# Mutating a minibinder against a CBM-cenC domain-containing protein

The binder covers a patch of loops, strands and a little helix on a CBM-cenC domain-containing protein from the PVC group. Aromatic and charged side chains share this surface, which meets mainly the second and third helices of the 63-residue minibinder. Structures and binding effects alike are computed, not measured.

Target: MRIRLHWVMGVLMACMLPAAQAELLNASFEESSDEEDWFSDQAKHWGRWGNWINRETGWTPTHSGDCLIGYHHWRIEEKTTSGIYQDVEGTPAGSECTFSVYVYKDPGTNCEYVELRLEPKGGGNAIASQFYKMSDLPKGKWKLISVTGRNEAEGLRVLIIVKPHQEGKREGAIKFDDASLECSQ

Starting binder: DLFDEALAVVDRSKLTAKLKKKAVKKAEAARNNDDEEEAEFFYQYIINMVQNYDRKVERKAKQ

Predicted complex (target, then binder):
């Protein structure tokens, strides 16, 4: 009589995924896009479109550091949106991500809205959007705003978008500082 | 005169020679703007950025 086969229980692989946080680069907007042009109005690692959504200092006390992103709405002549964005590597496929930033509204600012948006890495249809009207934002204070969404692919685009006042005089300014991204599976 | 102030701040700053040249060019471009309020906004922007640069240099030197 021969005993031939023992079922060896498969090795239990305790896969402890590292708590790797998706890392926004230059999240506090301190770095210039051009080291040889300190006056560059574009923050390093952030794409941009539109007008007067700029890396700046001195107008408003920052949430942290020395620089922030300022949108000087009173100077805007076009009806189209302006925004900044970053493609973030390392967000796990299928993870739920929350993109956050502090926003500061100058008194009397009459923008149509601020939008936080998540898109697929490289762009595409919005995965998630969160809109804030001026009435949602405290005047003269930093407020944390956020958007949450789940992306099926690795990587993610985060966006901060401002829609100017459509008809009539544009007033005020709106500022952003200290962005963050948190992802979990 | 805010233009003259911007040039003076740039001149006595800790900016590199290349950055000083860029700052002067930005101030001169702003002066050519027919909109005086917009020009003055840009002079103040330059002053703010130069003073921030100097503060960063001073902090680094103290470490």
């Amino acid at each position: 009589m021969r005993i031939r086969l023992h079922w060896v229980m498969g090795v239990l692989m305790a896969c402890m995924l590292p708590a790797a946080q998706a890392e926004l680069l230059n999240a506090s907007f301190e770095e210039s896009s051009d080291e040889e042009d300190w006056f560059s109005d574009q923050a390093k690692h952030w794409g941009r479109w539109g007008n007067w959504i700029n890396r700046e200092t001195g107008w408003t006390p920052t949430h942290s550091g020395d620089c922030l992103i300022g949108y000087h709405h009173w100077r805007i002549e076009e009806k189209t949106t302006s925004g900044i964005y970053q493609d973030v590597e390392g967000t796990p496929a299928g993870s739920e991500c929350t993109f956050s930033v502090y926003v500061y509204k100058d008194p009397g600012t009459n923008c149509e809205y601020v939008e936080l948006r998540l898109e697929p890495k490289g762009g595409g249809n919005a995965i998630a959007s969160q809109f804030y009207k001026m009435s949602d934002l405290p005047k003269g204070k930093w407020k944390l705003i956020s958007v949450t969404g789940r992306n099926e692919a690795e990587g993610l685009r985060v966006l901060i978008i401002v829609k100017p006042h459509q008809e009539g005089k544009r007033e005020g300014a709106i500022k952003f500082d200290d962005a963050s991204l948190e992802c979990s599976q | 005169d805010l233009f003259d102030e911007a040039l003076a701040v740039v001149d006595r700053s800790k900016l590199t020679a290349k950055l000083k040249k860029k700052a002067v060019k930005k101030a001169e471009a702003a002066r050519n703007n027919d909109d005086e309020e917009e020009a003055e906004f840009f002079y103040q922007y330059i002053i703010n950025m130069v003073q921030n640069y100097d503060r960063k240099v001073e902090r680094k030197a103290k470490q």

Each trial mutates the baseline, the best design so far.

## Trial 1: p.Lys22Ile

Binder Lys22, in helix 2, rests against target Asp37. With isoleucine, predicted binding is much stronger, and the mutation joins the baseline. Ile22 keeps that contact. Elsewhere, binder Tyr45 gains a hydrogen bond to target Ser40's backbone, while binder Lys56 loses its salt bridge to target Glu30. These changes do not readily explain the gain.

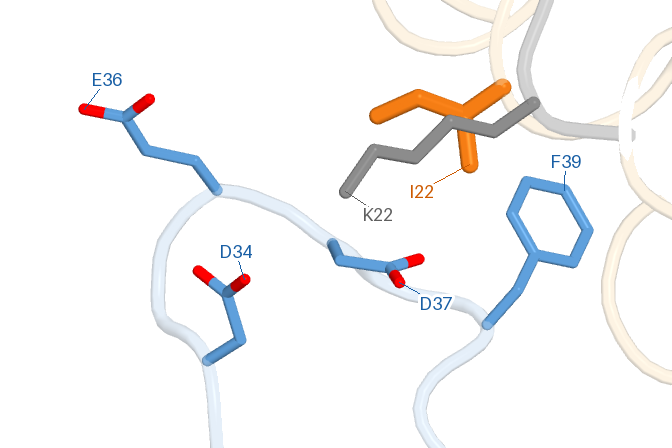
p.Lys22Ile near target Asp37 and Phe39, with the old side chain gray, the new orange and target residues blue. Dashes in these pictures mark polar contacts in a single prediction; the description keeps to bonds found in a majority of the models.

## Trial 2: p.Lys26Gln

In helix 2, binder Lys26 forms a salt bridge with target Asp37 and touches target Phe39. Glutamine scores far below the baseline and is dropped. It removes a positive charge, but the complex cannot be modelled reliably, so the cause stays open.

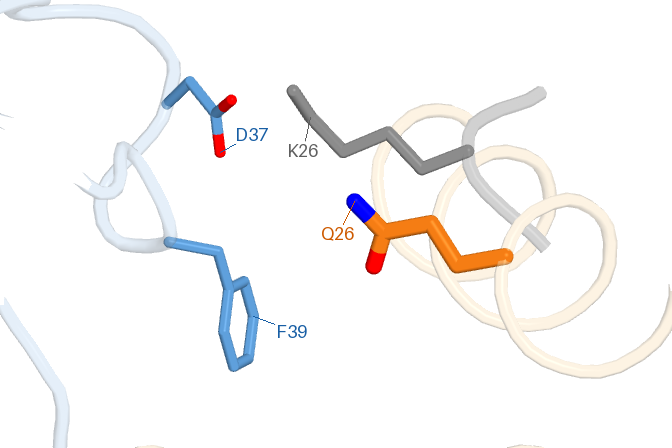
p.Lys26Gln beside target Asp37 and Phe39.

## Trial 3: p.Tyr45Trp

Binder Tyr45, in helix 3, hydrogen-bonds to the target backbone at Phe39, Ser40 and Arg55 and lies against target Asp41, Glu56 and Trp59. Predicted affinity decreases with tryptophan, so tyrosine stays. Trp45 retains the packing but, of those bonds, only the one to Arg55. Binder Met49 also loses its backbone hydrogen bond to target Trp38. A larger ring without the hydroxyl probably suits this polar site less well.

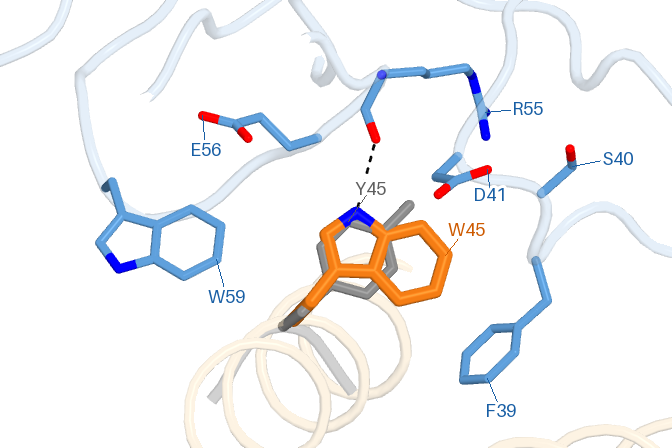
p.Tyr45Trp among target Phe39, Ser40, Arg55 and Trp59.

## Trial 4: p.Glu38Phe

From helix 3, binder Glu38 contacts target Trp52 and forms a salt bridge with target Arg75. Phenylalanine makes predicted binding much weaker and is rejected. The ring still meets Trp52, but Arg75 loses its bridges to both this position and binder Glu37, suggesting that charge pairing matters here.

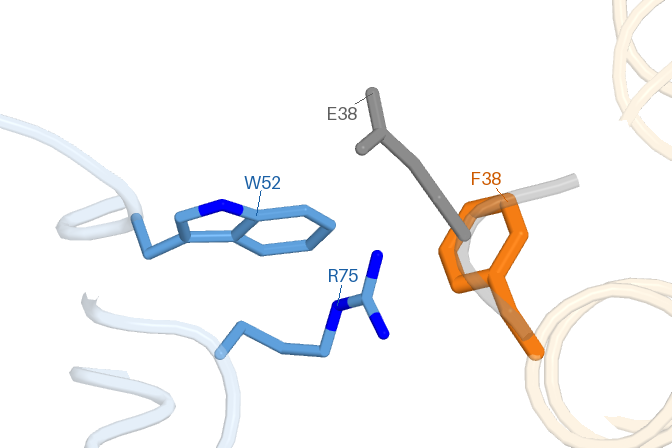
p.Glu38Phe with target Trp52 and Arg75.

## Trial 5: p.Leu19Lys

Binder Leu19, in helix 2, nestles against target Trp38 and Phe39. The lysine variant scores far below the baseline, which stands. Lys19 reaches only Trp38, and binder Met49 loses its backbone hydrogen bond to that residue. A charged side chain is probably a poor cover for these rings.

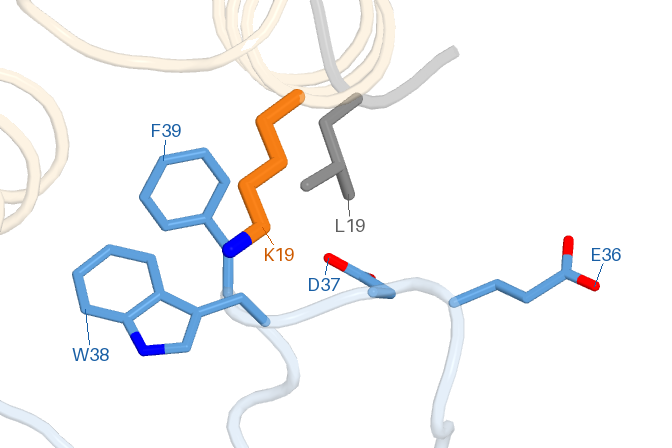
p.Leu19Lys near target Trp38 and Phe39.

## Trial 6: p.Lys56Leu

In helix 3, binder Lys56 lies against target Trp38 and Asp66, forming a salt bridge with the latter. Predicted affinity decreases sharply with leucine, and lysine stays. Leu56 touches only Trp38, so losing the interaction with Asp66 may contribute.

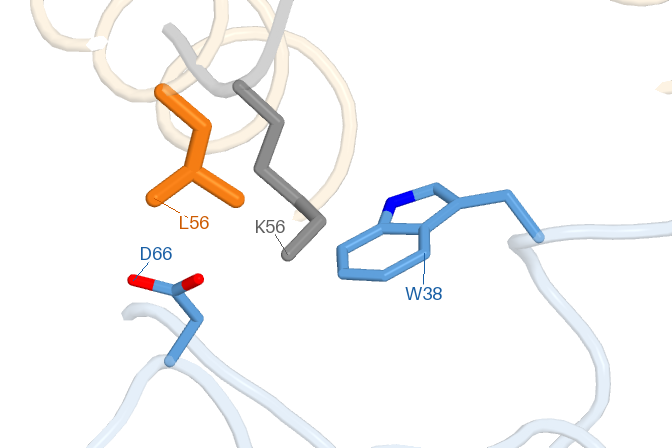
p.Lys56Leu beside target Trp38 and Asp66.

## Trial 7: p.Lys56Ile

Isoleucine now replaces the same binder lysine, which touches target Trp38 and pairs with target Asp66. Predicted binding is much weaker, leaving the baseline unchanged. Ile56 contacts both residues without a salt bridge. A nonpolar group may be poorly suited to this acidic neighborhood.

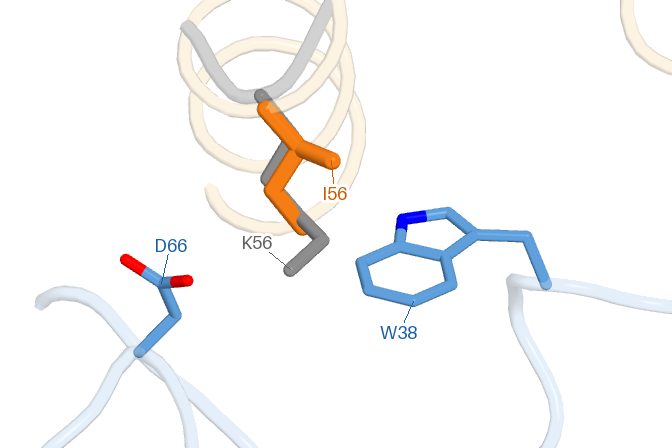
p.Lys56Ile with target Trp38 and Asp66.

## Trial 8: p.Glu38Leu

Binder Glu38, which meets target Trp52 and pairs with target Arg75, becomes leucine. The variant scores far below the baseline and is discarded. Like phenylalanine, leucine keeps the Trp52 contact but loses the bridge, again pointing to the value of the carboxylate.

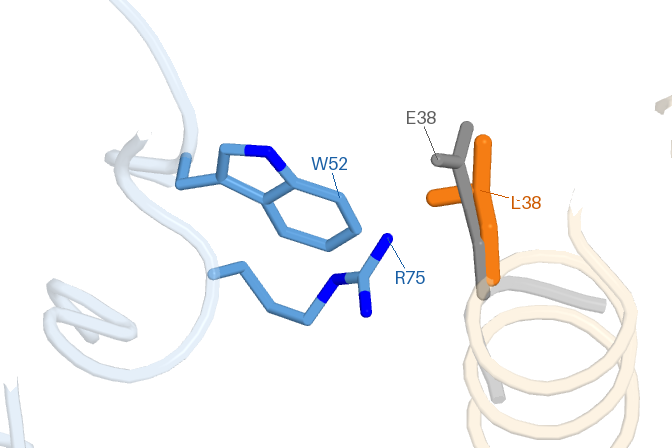
p.Glu38Leu near target Trp52 and Arg75.

## Trial 9: p.Leu19Arg

Arginine replaces binder Leu19, which sits against target Trp38 and Phe39. Predicted affinity decreases steeply, so leucine remains. No dependable binding geometry emerges, though the result, like that for lysine, suggests a preference for a nonpolar residue.

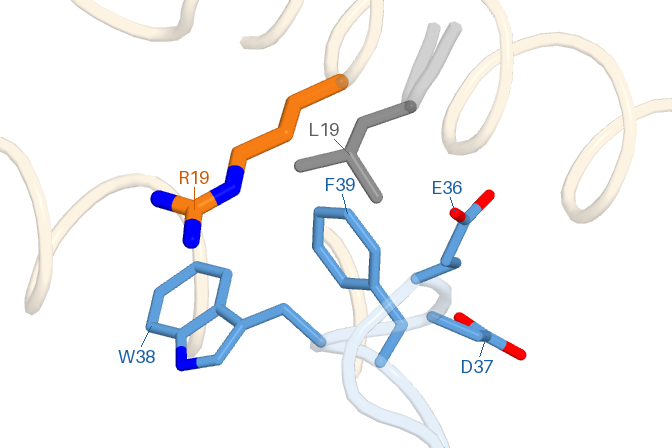
p.Leu19Arg beside target Trp38 and Phe39.

## Trial 10: p.Asn52Ala

Binder Asn52, in helix 3, touches target Trp38, Thr57 and Asp66 and hydrogen-bonds to the last. The alanine variant scores above the baseline and replaces it. Ala52 only grazes those residues, binder Met49 gains contact with target Cys67, and binder Lys56 loses its bridge to Asp66. Alanine may favor the helix or let its neighbors settle closer. Loss of that bridge alone therefore seems insufficient to explain the results at position 56.

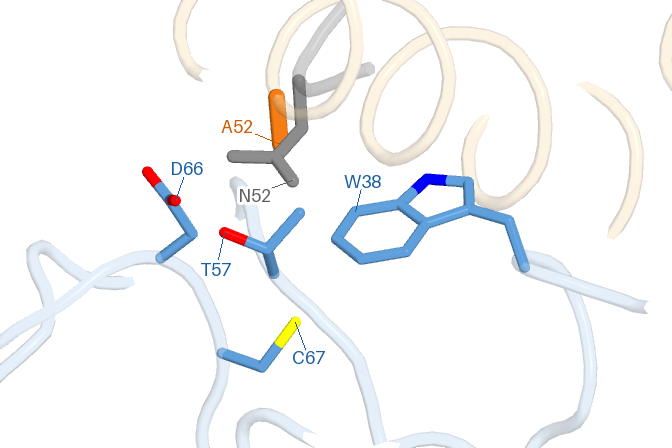
p.Asn52Ala among target Trp38, Thr57, Asp66 and Cys67.

## Trial 11: p.Val50Trp

In helix 3, binder Val50 contacts target Phe39. Predicted binding is much weaker with tryptophan, which is not kept. Trp50 still meets Phe39, so the contacts offer no explanation, although its bulk may be hard to accommodate.

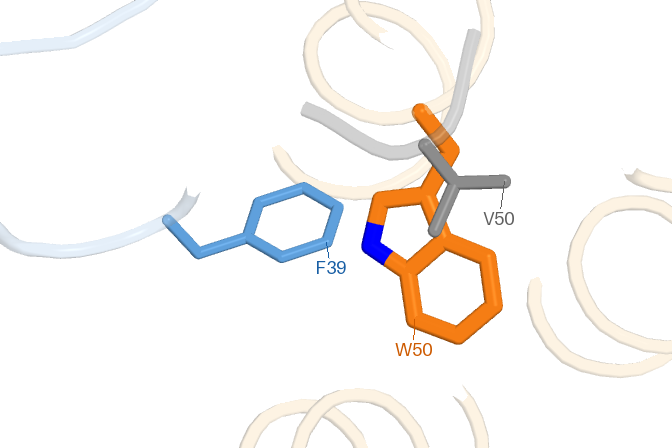
p.Val50Trp with target Phe39.

## Trial 12: p.Ala23Pro

Binder Ala23, in helix 2, also touches target Phe39. Proline scores far below the baseline and is set aside. The binder shifts, with Pro23 hardly reaching Phe39. Despite new contacts from binder Ile22 and Tyr45, binder Leu19 leaves target Trp38, and binder Lys26 leaves target Asp37 and Phe39. Proline, lacking a backbone amide hydrogen, probably distorts the helix.

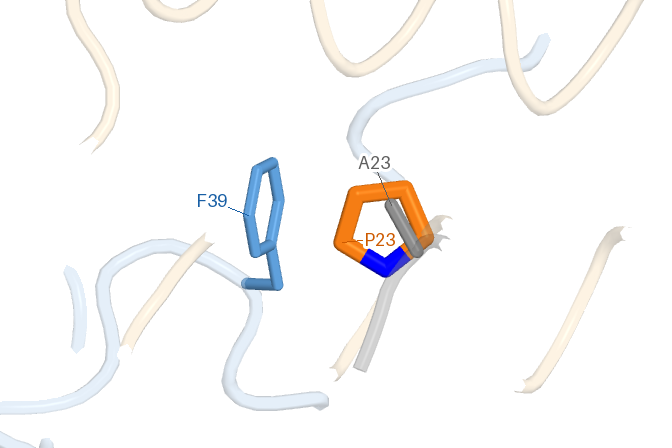
p.Ala23Pro near target Phe39, with the old binder superimposed on the new pose.

## Trial 13: p.Val50Gln

Glutamine takes the place of binder Val50, a neighbor of target Phe39. Predicted affinity decreases greatly, and valine stays. The binder's placement is too uncertain to assign contacts. Together with tryptophan, this suggests a site suited to a compact nonpolar residue.

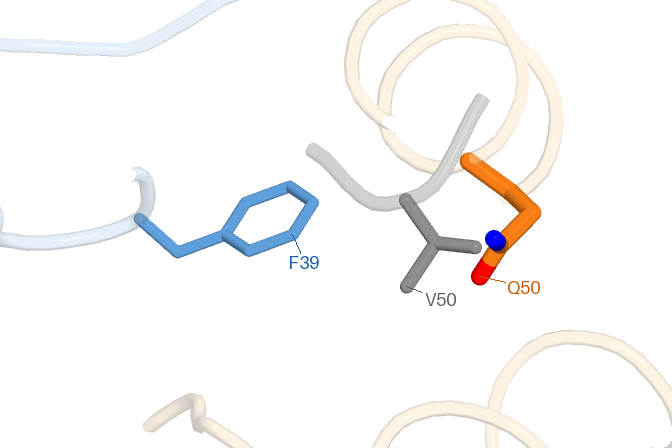
p.Val50Gln beside target Phe39.

## Trial 14: p.Lys26Arg

Binder Lys26, bridging to target Asp37 and touching target Phe39, becomes arginine. Predicted binding is essentially unchanged, and the baseline holds. Arg26 preserves both interactions, as might be expected of another long, positive side chain.

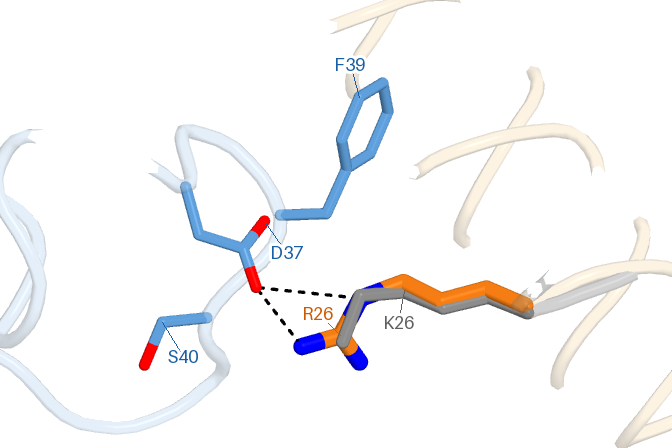
p.Lys26Arg with target Asp37, Phe39 and Ser40.

## Trial 15: p.Lys26Asn

Asparagine replaces the same binder lysine, the partner of target Asp37 and Phe39. It scores about level with the baseline and is not adopted. Asn26 loses the salt bridge and only brushes Phe39, while binder Met49 loses contact with target Cys67. The bridge thus appears dispensable in this baseline, leaving the earlier glutamine result unexplained.

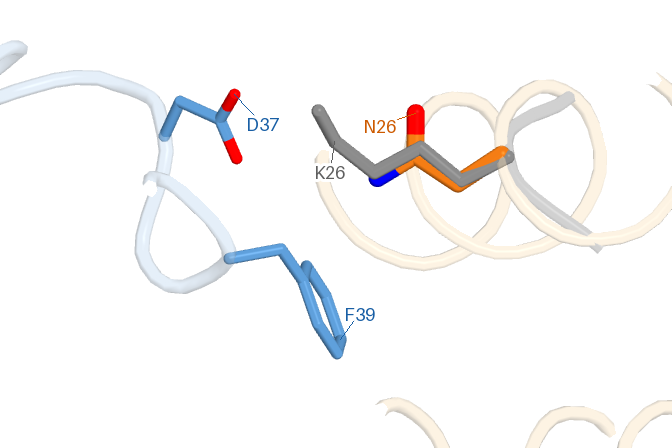
p.Lys26Asn near target Asp37 and Phe39.

## Trial 16: p.Ile46Leu

Binder Ile46, in helix 3, makes marginal contact with target Phe39. Leucine leaves predicted affinity about the same, so isoleucine remains. Leu46 sits more fully against the ring, apparently with little net benefit.

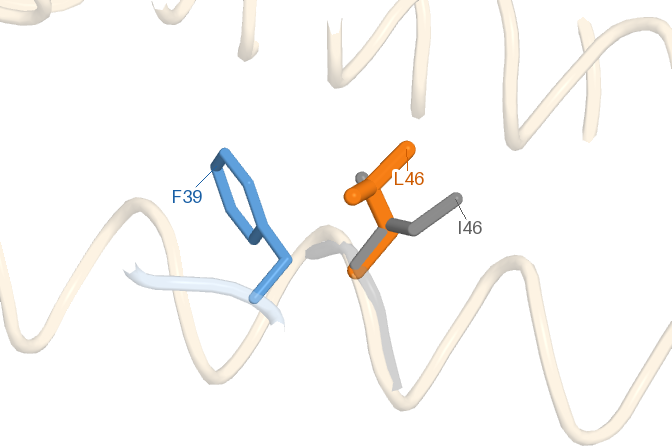
p.Ile46Leu with target Phe39.

## Trial 17: p.Glu37Asp

In helix 3, binder Glu37 leans on target Trp74 and forms a salt bridge with target Arg75. Aspartate scores on a par with the baseline and is not carried forward. The shorter side chain loses both interactions and scarcely reaches Arg75, suggesting that neither is critical.

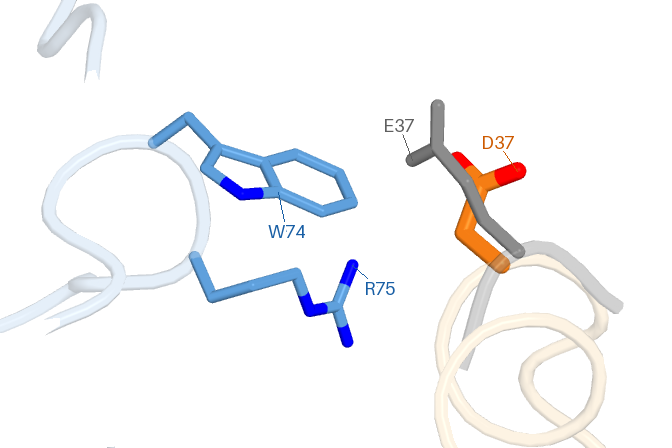
p.Glu37Asp beside target Trp74 and Arg75.

## Trial 18: p.Gln44His

Binder Gln44, in helix 3, rests on target Trp59. Predicted binding holds steady with histidine, and the baseline is retained. His44 meets the same ring, so either polar side chain seems adequate.

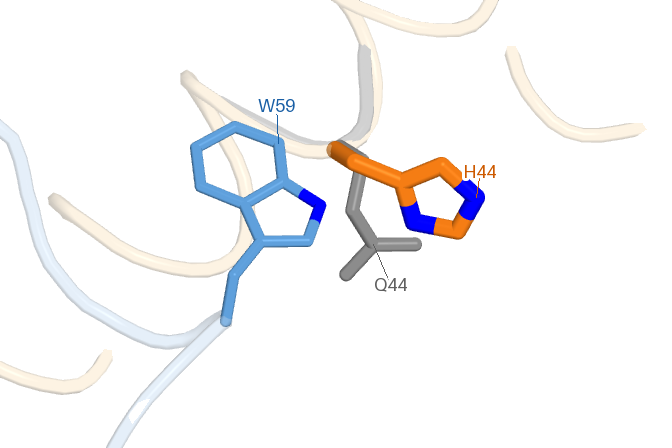
p.Gln44His near target Trp59.

## The design with p.Lys22Ile and p.Asn52Ala

The best design carries these two mutations, and its predicted binding is much stronger than that of the starting binder.

Final binder: DLFDEALAVVDRSKLTAKLKKIAVKKAEAARNNDDEEEAEFFYQYIINMVQAYDRKVERKAKQ

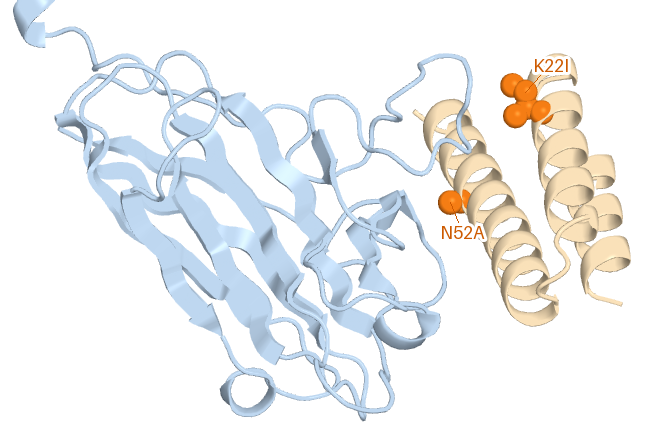
The final complex, with the target pale blue, the binder pale orange and the side chains changed by p.Lys22Ile and p.Asn52Ala as orange spheres.

## What this target wants from a binder

The predictions favor nonpolar cover for target Trp38 and Phe39, supplied by binder Leu19, Ala23 and Val50. They also favor binder Tyr45 for hydrogen bonding to the target backbone, and acidic Glu38 opposite target Arg75. Isoleucine is preferred to lysine at binder position 22, alanine to asparagine at 52, and lysine to leucine or isoleucine at 56.

Binder Phe41, Phe42, Met49 and Tyr53 add modelled contacts with the target's aromatic residues, though their importance is untested. Binder positions 37, 44 and 46 tolerate the modest changes tried, while 26 accepts arginine or asparagine but fares poorly with glutamine.

In the binder, the predictions argue against positive charge at 19, proline at 23, hydrophobic replacements at 38 or 56, tryptophan at 45, and bulky or polar side chains at 50.